# Reading an antibody interface on HypA, one trial at a time

The target is the hydrogenase maturation factor HypA.

Target sequence: MHELAVTKSLLDIVLQKKEEMNLEKILSIQLVVGKMQNYEEEWIQRYFEYVSEGTPAEGAKIQIRYLPVSFACKECGTEFEYNVKTDDKILCPSCGNMDCKLLTGREFYIESMEAV

Starting design, an antibody with each chain numbered sequentially: VH: EVQLVESGPALVKPTQTLTLTCSFSGFSLDYSLVLVSWIRQPPGKALEWLALILRIDGSDYITYSSSLKTRLTISKDTSKSQVVLTMTNMDPVDTATYYCARDDSGMFWPSNDDDLWGRGTLVTVSS VL: QPVLTQPPSASGTPGQRVTISCSGSSSNHDFNFVSWYQQVPGTAPKLLIYGSKKRPSGVPDRFSGSKSATSASLAISGLQSEDEADYYCAAELVSLDDPFVFGGGTKLTVL

The two are predicted to dock like this:
Amino acid sequence: MHELAVTKSLLDIVLQKKEEMNLEKILSIQLVVGKMQNYEEEWIQRYFEYVSEGTPAEGAKIQIRYLPVSFACKECGTEFEYNVKTDDKILCPSCGNMDCKLLTGREFYIESMEAV
Amino acid sequence: EVQLVESGPALVKPTQTLTLTCSFSGFSLDYSLVLVSWIRQPPGKALEWLALILRIDGSDYITYSSSLKTRLTISKDTSKSQVVLTMTNMDPVDTATYYCARDDSGMFWPSNDDDLWGRGTLVTVSS
Amino acid sequence: QPVLTQPPSASGTPGQRVTISCSGSSSNHDFNFVSWYQQVPGTAPKLLIYGSKKRPSGVPDRFSGSKSATSASLAISGLQSEDEADYYCAAELVSLDDPFVFGGGTKLTVL
């Protein structure tokens, strides 16, 4: 629910990395986002365009690679994907156990940047 | 079940430093996009946001209310499931109920998109 | 004074529809995302609406939100006596350094 706060923080990370690496301008930012996150690429890009005006990251394109929601069964170790939109319950497809550990789906980080 | 509980002194004298602790259960402070805020409410008055701490890419990002930032410090102790707010130079106008609140990016498994607030703790600043 | 303006009070009778307004600066970017909170006296605020129109799990569909460029509204249809509370809008304002701002609050009375 704090898309603007998150986007402002993303800009701060990008600008800090720009300074640490002695870069001049950020052209694109590749994000990894887990599918449990309720973030729409359109709004992230829109807010980033606004907050980055006048900075070396102005005009940078946000590109998102989504990760699925996945679990590991605590009983048998089977790894499986979960579709948050269509699946109702978390059940191991091998043994039916419901006690499963989340492996992926909550990520939000910078994978890479293109810069000059 | 997710819970937040504020703790700290009920009475503080003018000029003293207030330290408030928000203790959590049922979620981790290490997850990306977990955001914790402190908010206060003077008796009979509106809510006022004070500070937030946000986890992104293994690092914490902190923002303070621009009008109060010289008096505020927020930190977290992940091993204790706690977020701590410190406010210096307390004044009677700072008398309020202080809340901590978790906000998330929406969908968590199993589908938990609620904001969650602590019950609040009343801090009275008086000699 | 607060950046977000709400009427200090509102009222209605059971079964009616009531709207509570929230208005701010004239910037086109100020009202991208608005939240609404219900506060029963003596309790913590409770989220009713986020992202201007979305309801958390457990919030009845008789609560709804809408927005324009400079304003937002909370509508409560089928008003009930337990809806008597204080209501706050909150927004992320891109023109301010602060990422989160509350309105002054509206006291809703059910007659």

Take every structure and every binding outcome below as a computed prediction, not a measurement.

Trial 1. The starting design is the best design so far. Is it true, as my colleague thinks, that the heavy-chain S32N variant binds the target more poorly? Result: No, it is predicted to bind more strongly, and N32 is carried forward. Position 32 lies in the CDR-H1 loop, where S32 rests against the target's F108. In its place, N32 forms a backbone hydrogen bond to the target's Q37, and its side chain bonds to the backbone of R106. Heavy-chain I56 loses its contact with V6. Asparagine's longer, polar side chain probably suits this spot better than serine's short one.

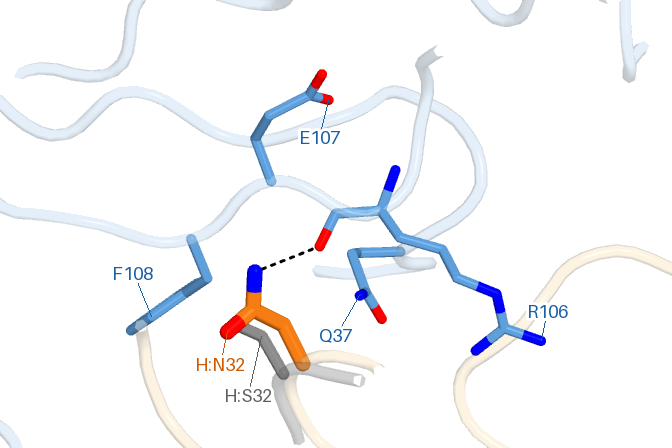
Heavy-chain S32N, with the old side chain in gray, the new one in orange and the target's Q37, R106, E107 and F108 in blue. Here and below, any dashes link polar atoms that lie close in one sampled model; the text follows the consensus of the predictions, so the two can differ.

Trial 2. I would appreciate it if you could let me know whether heavy-chain W109P + light-chain E92D + V94L + F100W tends to improve or spoil binding to the target. Result: It is predicted to improve it, and all four substitutions are carried forward. Heavy-chain 109, in CDR-H3, has no steady target contact before or after. The other three sit in CDR-L3. D92 still bonds to the backbone of the target's E3 and L4, but gives up A5 and remains near E3's like charge. L94 keeps Y47 and Y50, adding a backbone hydrogen bond to Y50. W100 meets H2 where F100 met M1. The trial cannot say which substitution matters most.

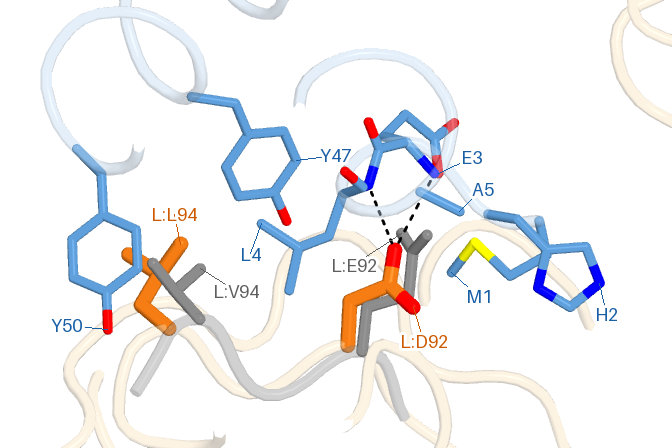
Light-chain E92D and V94L, with the target's M1, H2, E3, L4, A5, Y47 and Y50.

Trial 3. Is the interaction with the target likely to be reinforced by heavy-chain L35D + D103V + F108Y + light-chain S95T? Result: No, it is predicted to be undermined, and the best design so far stands. In CDR-H1, D35 swaps L35's nonpolar contact with the target's H2 for a hydrogen bond. In CDR-H3, V103 still touches H2 but loses D103's hydrogen bonds to H2 and to M1's backbone. Y108 trades N38, V84 and a backbone–backbone bond with M36 for side-chain contact with M36. T95, in CDR-L3, gains nothing steady. One likely cost is at 103, since valine's side chain cannot hydrogen-bond.

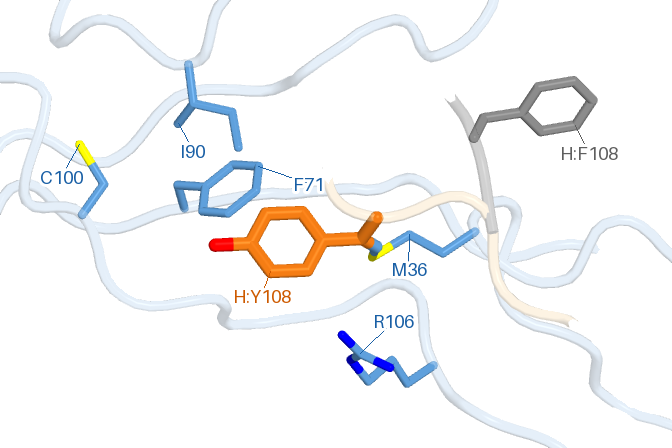
Heavy-chain F108Y, with the old binder laid onto the new pose and the target's M36, F71, I90, C100 and R106.

Trial 4. Is my colleague right that heavy-chain L33F + L35Y + D104W + light-chain G51S binds the target more poorly than the best design so far? Result: Yes, far more poorly by prediction, so none is kept. Before the change, heavy-chain L33 fits among the target's V6, Q37, Y39 and F108, L35 touches H2, and D104 in CDR-H3 forms a salt bridge with R106. Light-chain G51, in CDR-L2, has no steady contact. The model cannot place the new binder reliably, so its contacts cannot be compared. Three larger aromatic side chains may simply be too bulky here, and tryptophan cannot replace D104's charge.

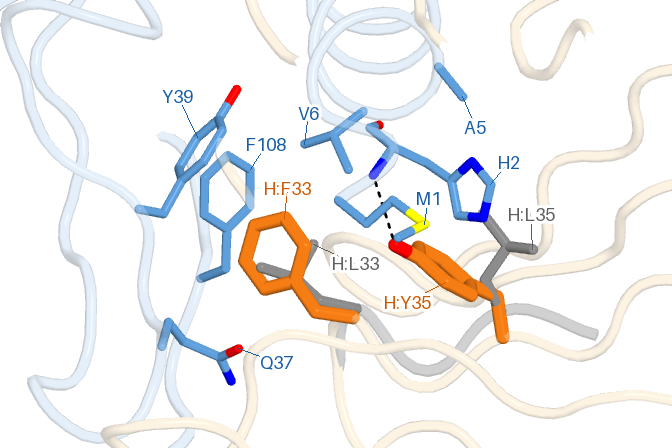
Heavy-chain L33F and L35Y, with the target's M1, H2, A5, V6, Q37, Y39 and F108.

Trial 5. Does heavy-chain I56L + D57S + light-chain D92E tend to improve or spoil binding to the target? Result: It is predicted to spoil it badly, and the best design so far stays. In CDR-H2, L56 keeps the target's I13 and F108 and adds S9, while S57 only grazes Y109, which D57 had held more firmly. E92 recovers a bond to A5's backbone and contact with H2. Elsewhere, heavy-chain L52 and light-chain P99 both lose A5, and heavy-chain M107 loses R106. These mixed changes do not clearly explain so large a drop.

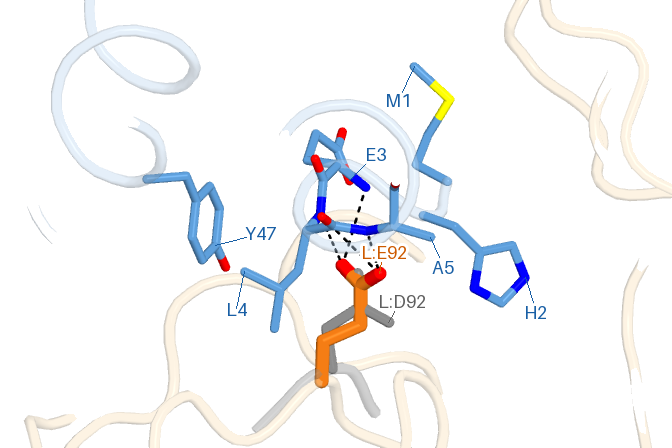
Light-chain D92E, with the target's M1, H2, E3, L4, A5 and Y47.

Trial 6. Is the interaction with the target likely to be reinforced by heavy-chain N32Y + D57L + G106T + light-chain D30M? Result: No, it is predicted to be severely undermined, and nothing is carried forward. Until now, N32 bonds to the target's Q37 and R106, D57 contacts Y109, G106 in CDR-H3 lies lightly near M36, Q37 and N38, and light-chain D30 in CDR-L1 forms a salt bridge with R46. The new binder has no dependable placement, so the contacts cannot apportion blame. Losing asparagine's amide group at 32 is one plausible cost.

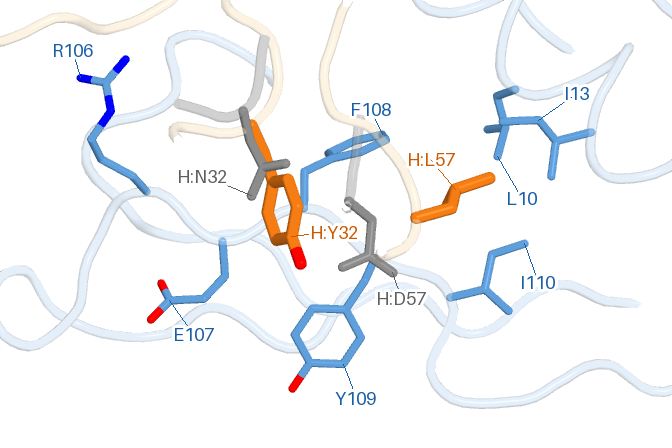
Heavy-chain N32Y and D57L, with the target's L10, I13, R106, E107, F108, Y109 and I110.

Trial 7. Is it true, as my colleague thinks, that heavy-chain L54V + F108S + light-chain D92V + L96I gives poorer binding than the best design so far? Result: Yes, much poorer binding is predicted, and the substitutions are dropped. V54, in CDR-H2, loses L54's contact with the target's V6. S108 keeps the contacts F108 had with M36, N38 and V84. V92 still touches L4 but loses the bonds to the backbone of E3 and L4, although the like charge beside E3 also disappears. L96, only lightly in contact before, becomes I96 with no steady contact. Valine's nonpolar side chain at 92 is a likely contributor, not a proven cause.

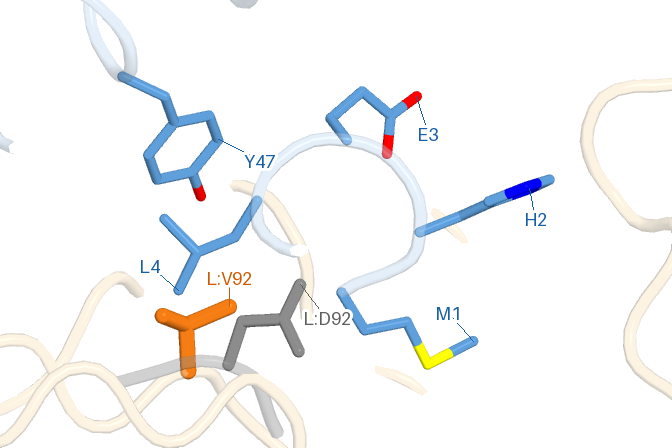
Light-chain D92V, with the target's M1, H2, E3, L4 and Y47.

Trial 8. Could you let me know whether heavy-chain N32P + L35A + S105V tends to improve or spoil binding? Result: It is predicted to spoil it by a wide margin, and the best design so far remains. P32 exchanges N32's bonds to the target's Q37 and R106 for contact with E107. A35 only skims H2, which L35 held better. V105, in CDR-H3, gains Y39, yet heavy-chain I56 and Y61 both lose I13. Proline has no polar side-chain group to replace asparagine's, which may account for part of the loss.

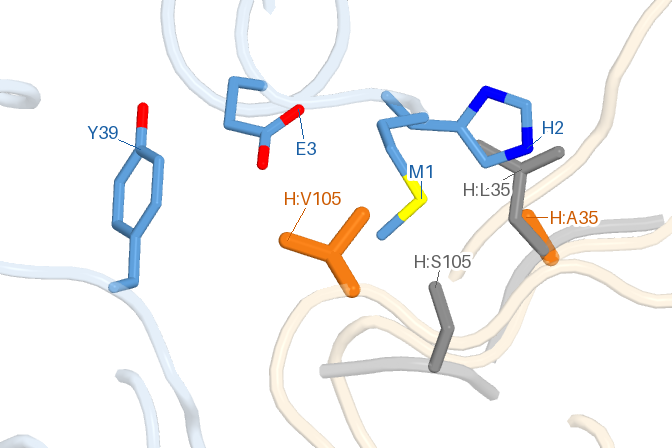
Heavy-chain S105V and L35A, with the old binder laid onto the new pose and the target's M1, H2, E3 and Y39.

Trial 9. Is the interaction with the target likely to be reinforced by light-chain F31P? Result: No, it is likely left about as it is by prediction, so the best design so far is unchanged. Neither F31 nor P31, in CDR-L1, has a steady target contact. Light-chain D30 does lose its salt bridge with the target's R46, and D92 its bond to E3's backbone. The even outcome suggests that neither contact is decisive in this model.

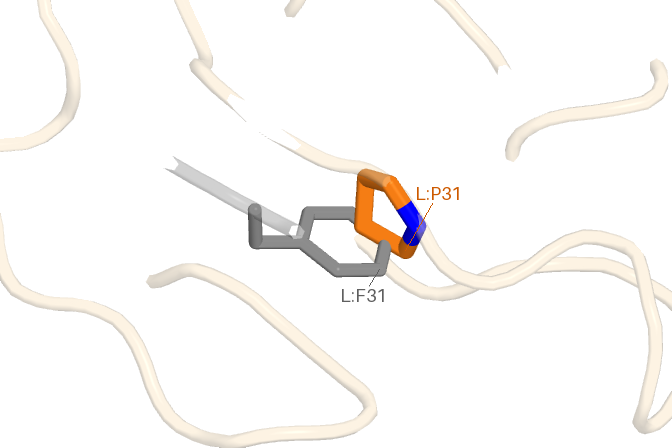
Light-chain F31P, with the old binder laid onto the new pose and no target residue close enough to be drawn.

Trial 10. My colleague expects heavy-chain Y31E + I56M + light-chain D98F to bind the target more poorly than the best design so far. Is that true? Result: Yes, far more poorly by prediction, and none is kept. E31, in CDR-H1, only brushes the target's R106, which Y31 had covered. M56 gains V6, S9 and L10 but loses I13. Residue 98, in CDR-L3, lies lightly near L4 either way. Heavy-chain D104 loses its salt bridge with R106, and N32 its backbone bond to Q37. A second acid near R106 may disturb the existing charge pairing, though the grouped trial cannot confirm it.

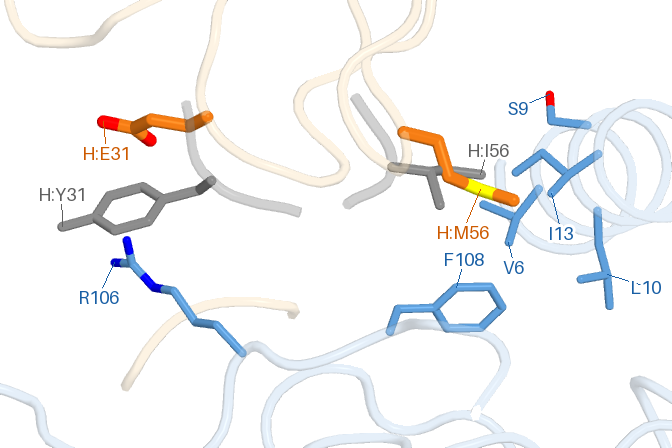
Heavy-chain I56M and Y31E, with the target's V6, S9, L10, I13, R106 and F108.

Trial 11. Does heavy-chain D115Y + light-chain F31P + F33L tend to improve or spoil binding to the target? Result: It is predicted to improve it, and all three substitutions are carried forward. Y115, in CDR-H3, reaches the target's M1, where D115 had no steady contact. L33, in CDR-L1, keeps F33's contacts with E3, W43 and Y47 and adds a backbone hydrogen bond to Y47. P31 again touches nothing steadily. Because F31P alone made little difference, the gain probably comes from D115Y, F33L or both.

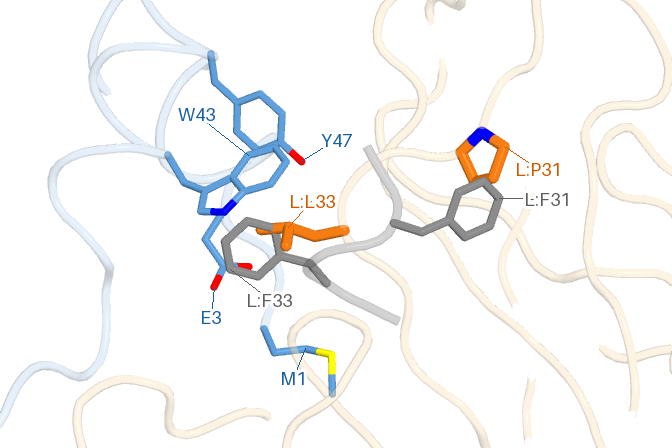
Light-chain F33L and F31P, with the target's M1, E3, W43 and Y47.

Trial 12. Is the interaction with the target likely to be reinforced by light-chain L33G? Result: No, it is predicted to be undermined, and L33 stays. G33 loses every steady contact L33 made with the target's E3, W43 and Y47. Nearby, light-chain N32 and D92 lose contacts with Y47, and K54 in CDR-L2 loses its salt bridge with E40. As this is a single substitution, the likely reason is plain: glycine has no side chain to fill the space.

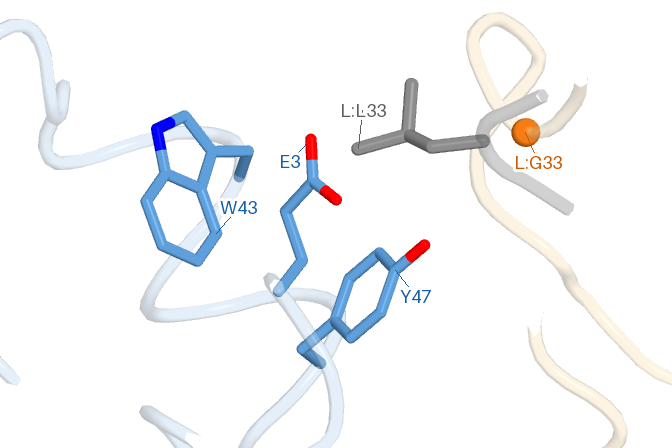
Light-chain L33G, with the target's E3, W43 and Y47.

Trial 13. Is it true, as my colleague thinks, that heavy-chain L54M + F108R + light-chain L33G + S35T binds the target more poorly than the best design so far? Result: Yes, poorer binding is predicted, and the best design so far holds. M54 keeps L54's contact with the target's V6, but R108 merely grazes M36 after F108 had met N38 and V84. G33 again makes no steady contact, and T35, in CDR-L1, loses S35's faint touch on M1. Since L33G alone is predicted to weaken binding, it probably explains part of this result. The share of the others is unknown.

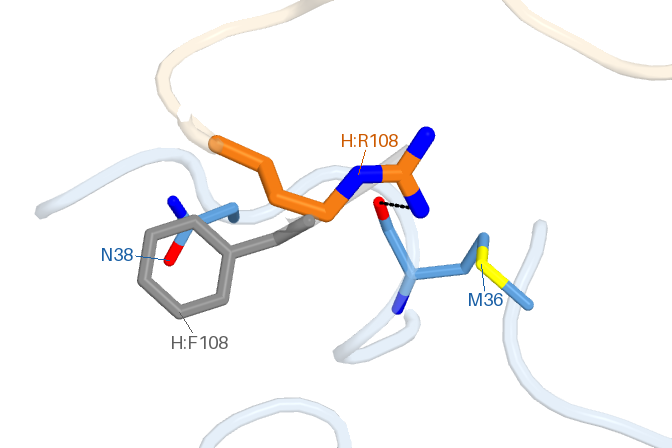
Heavy-chain F108R, with the old binder laid onto the new pose and the target's M36 and N38.

Trial 14. Does light-chain L33F tend to improve or spoil binding to the target? Result: It is predicted to spoil it, so L33 is retained. F33 still meets the target's W43 and Y47 but loses E3 and the backbone hydrogen bond to Y47. Light-chain S95 gains a backbone bond to Y50, while N32 and D92 lose contact with Y47 and L94 loses L4. Phenylalanine's bulkier, flat ring probably fits less well than leucine.

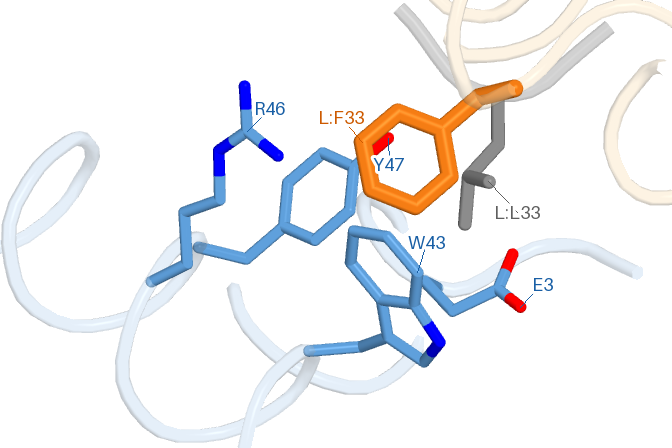
Light-chain L33F, with the target's E3, W43, R46 and Y47.

The best design overall is the one from trial 11, predicted to bind far better than the starting design.

Final design: VH: EVQLVESGPALVKPTQTLTLTCSFSGFSLDYNLVLVSWIRQPPGKALEWLALILRIDGSDYITYSSSLKTRLTISKDTSKSQVVLTMTNMDPVDTATYYCARDDSGMFPPSNDDYLWGRGTLVTVSS VL: QPVLTQPPSASGTPGQRVTISCSGSSSNHDPNLVSWYQQVPGTAPKLLIYGSKKRPSGVPDRFSGSKSATSASLAISGLQSEDEADYYCAADLLSLDDPWVFGGGTKLTVL

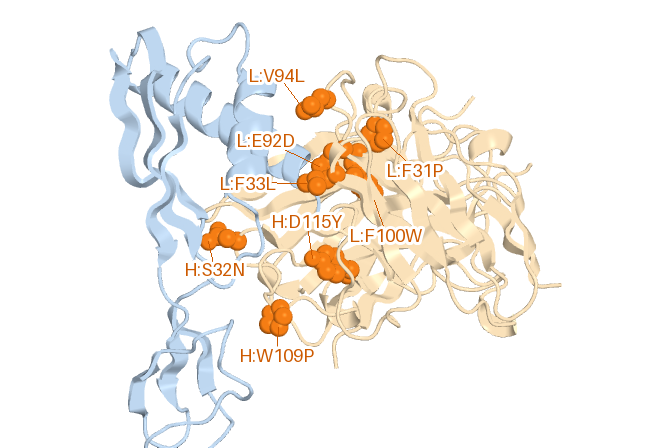
The whole final complex, with the target in pale blue, the binder in pale orange and the side chains that differ from the start as orange spheres.

What this target wants from a binder

The clearest lesson is at light-chain 33. The predictions favor leucine beside the target's E3, W43 and Y47, and both glycine and phenylalanine do worse when tried alone. At heavy-chain 32, asparagine beats serine alone, while tyrosine and proline appear only in losing groups. A polar side chain that can bond near Q37 and R106 is therefore the safer choice.

Other lessons are more tentative. Heavy-chain L33, L35, L54 and I56 offer nonpolar side chains to a surface that includes V6, I13, F108 and H2. Every group that alters one of them loses, though others changed alongside. Acidic D103 and D104 suit H2 and R106, and the groups that replace them also fail. At light-chain 92, aspartate is favored over glutamate and valine, again only in groups. Heavy-chain Y115 is a promising aromatic contact for M1, but it is untested alone.

The predictions advise against crowding CDR-H1 with large aromatics, emptying the pocket at light-chain 33, or judging a design by gained contacts alone: several losing trials gained some too.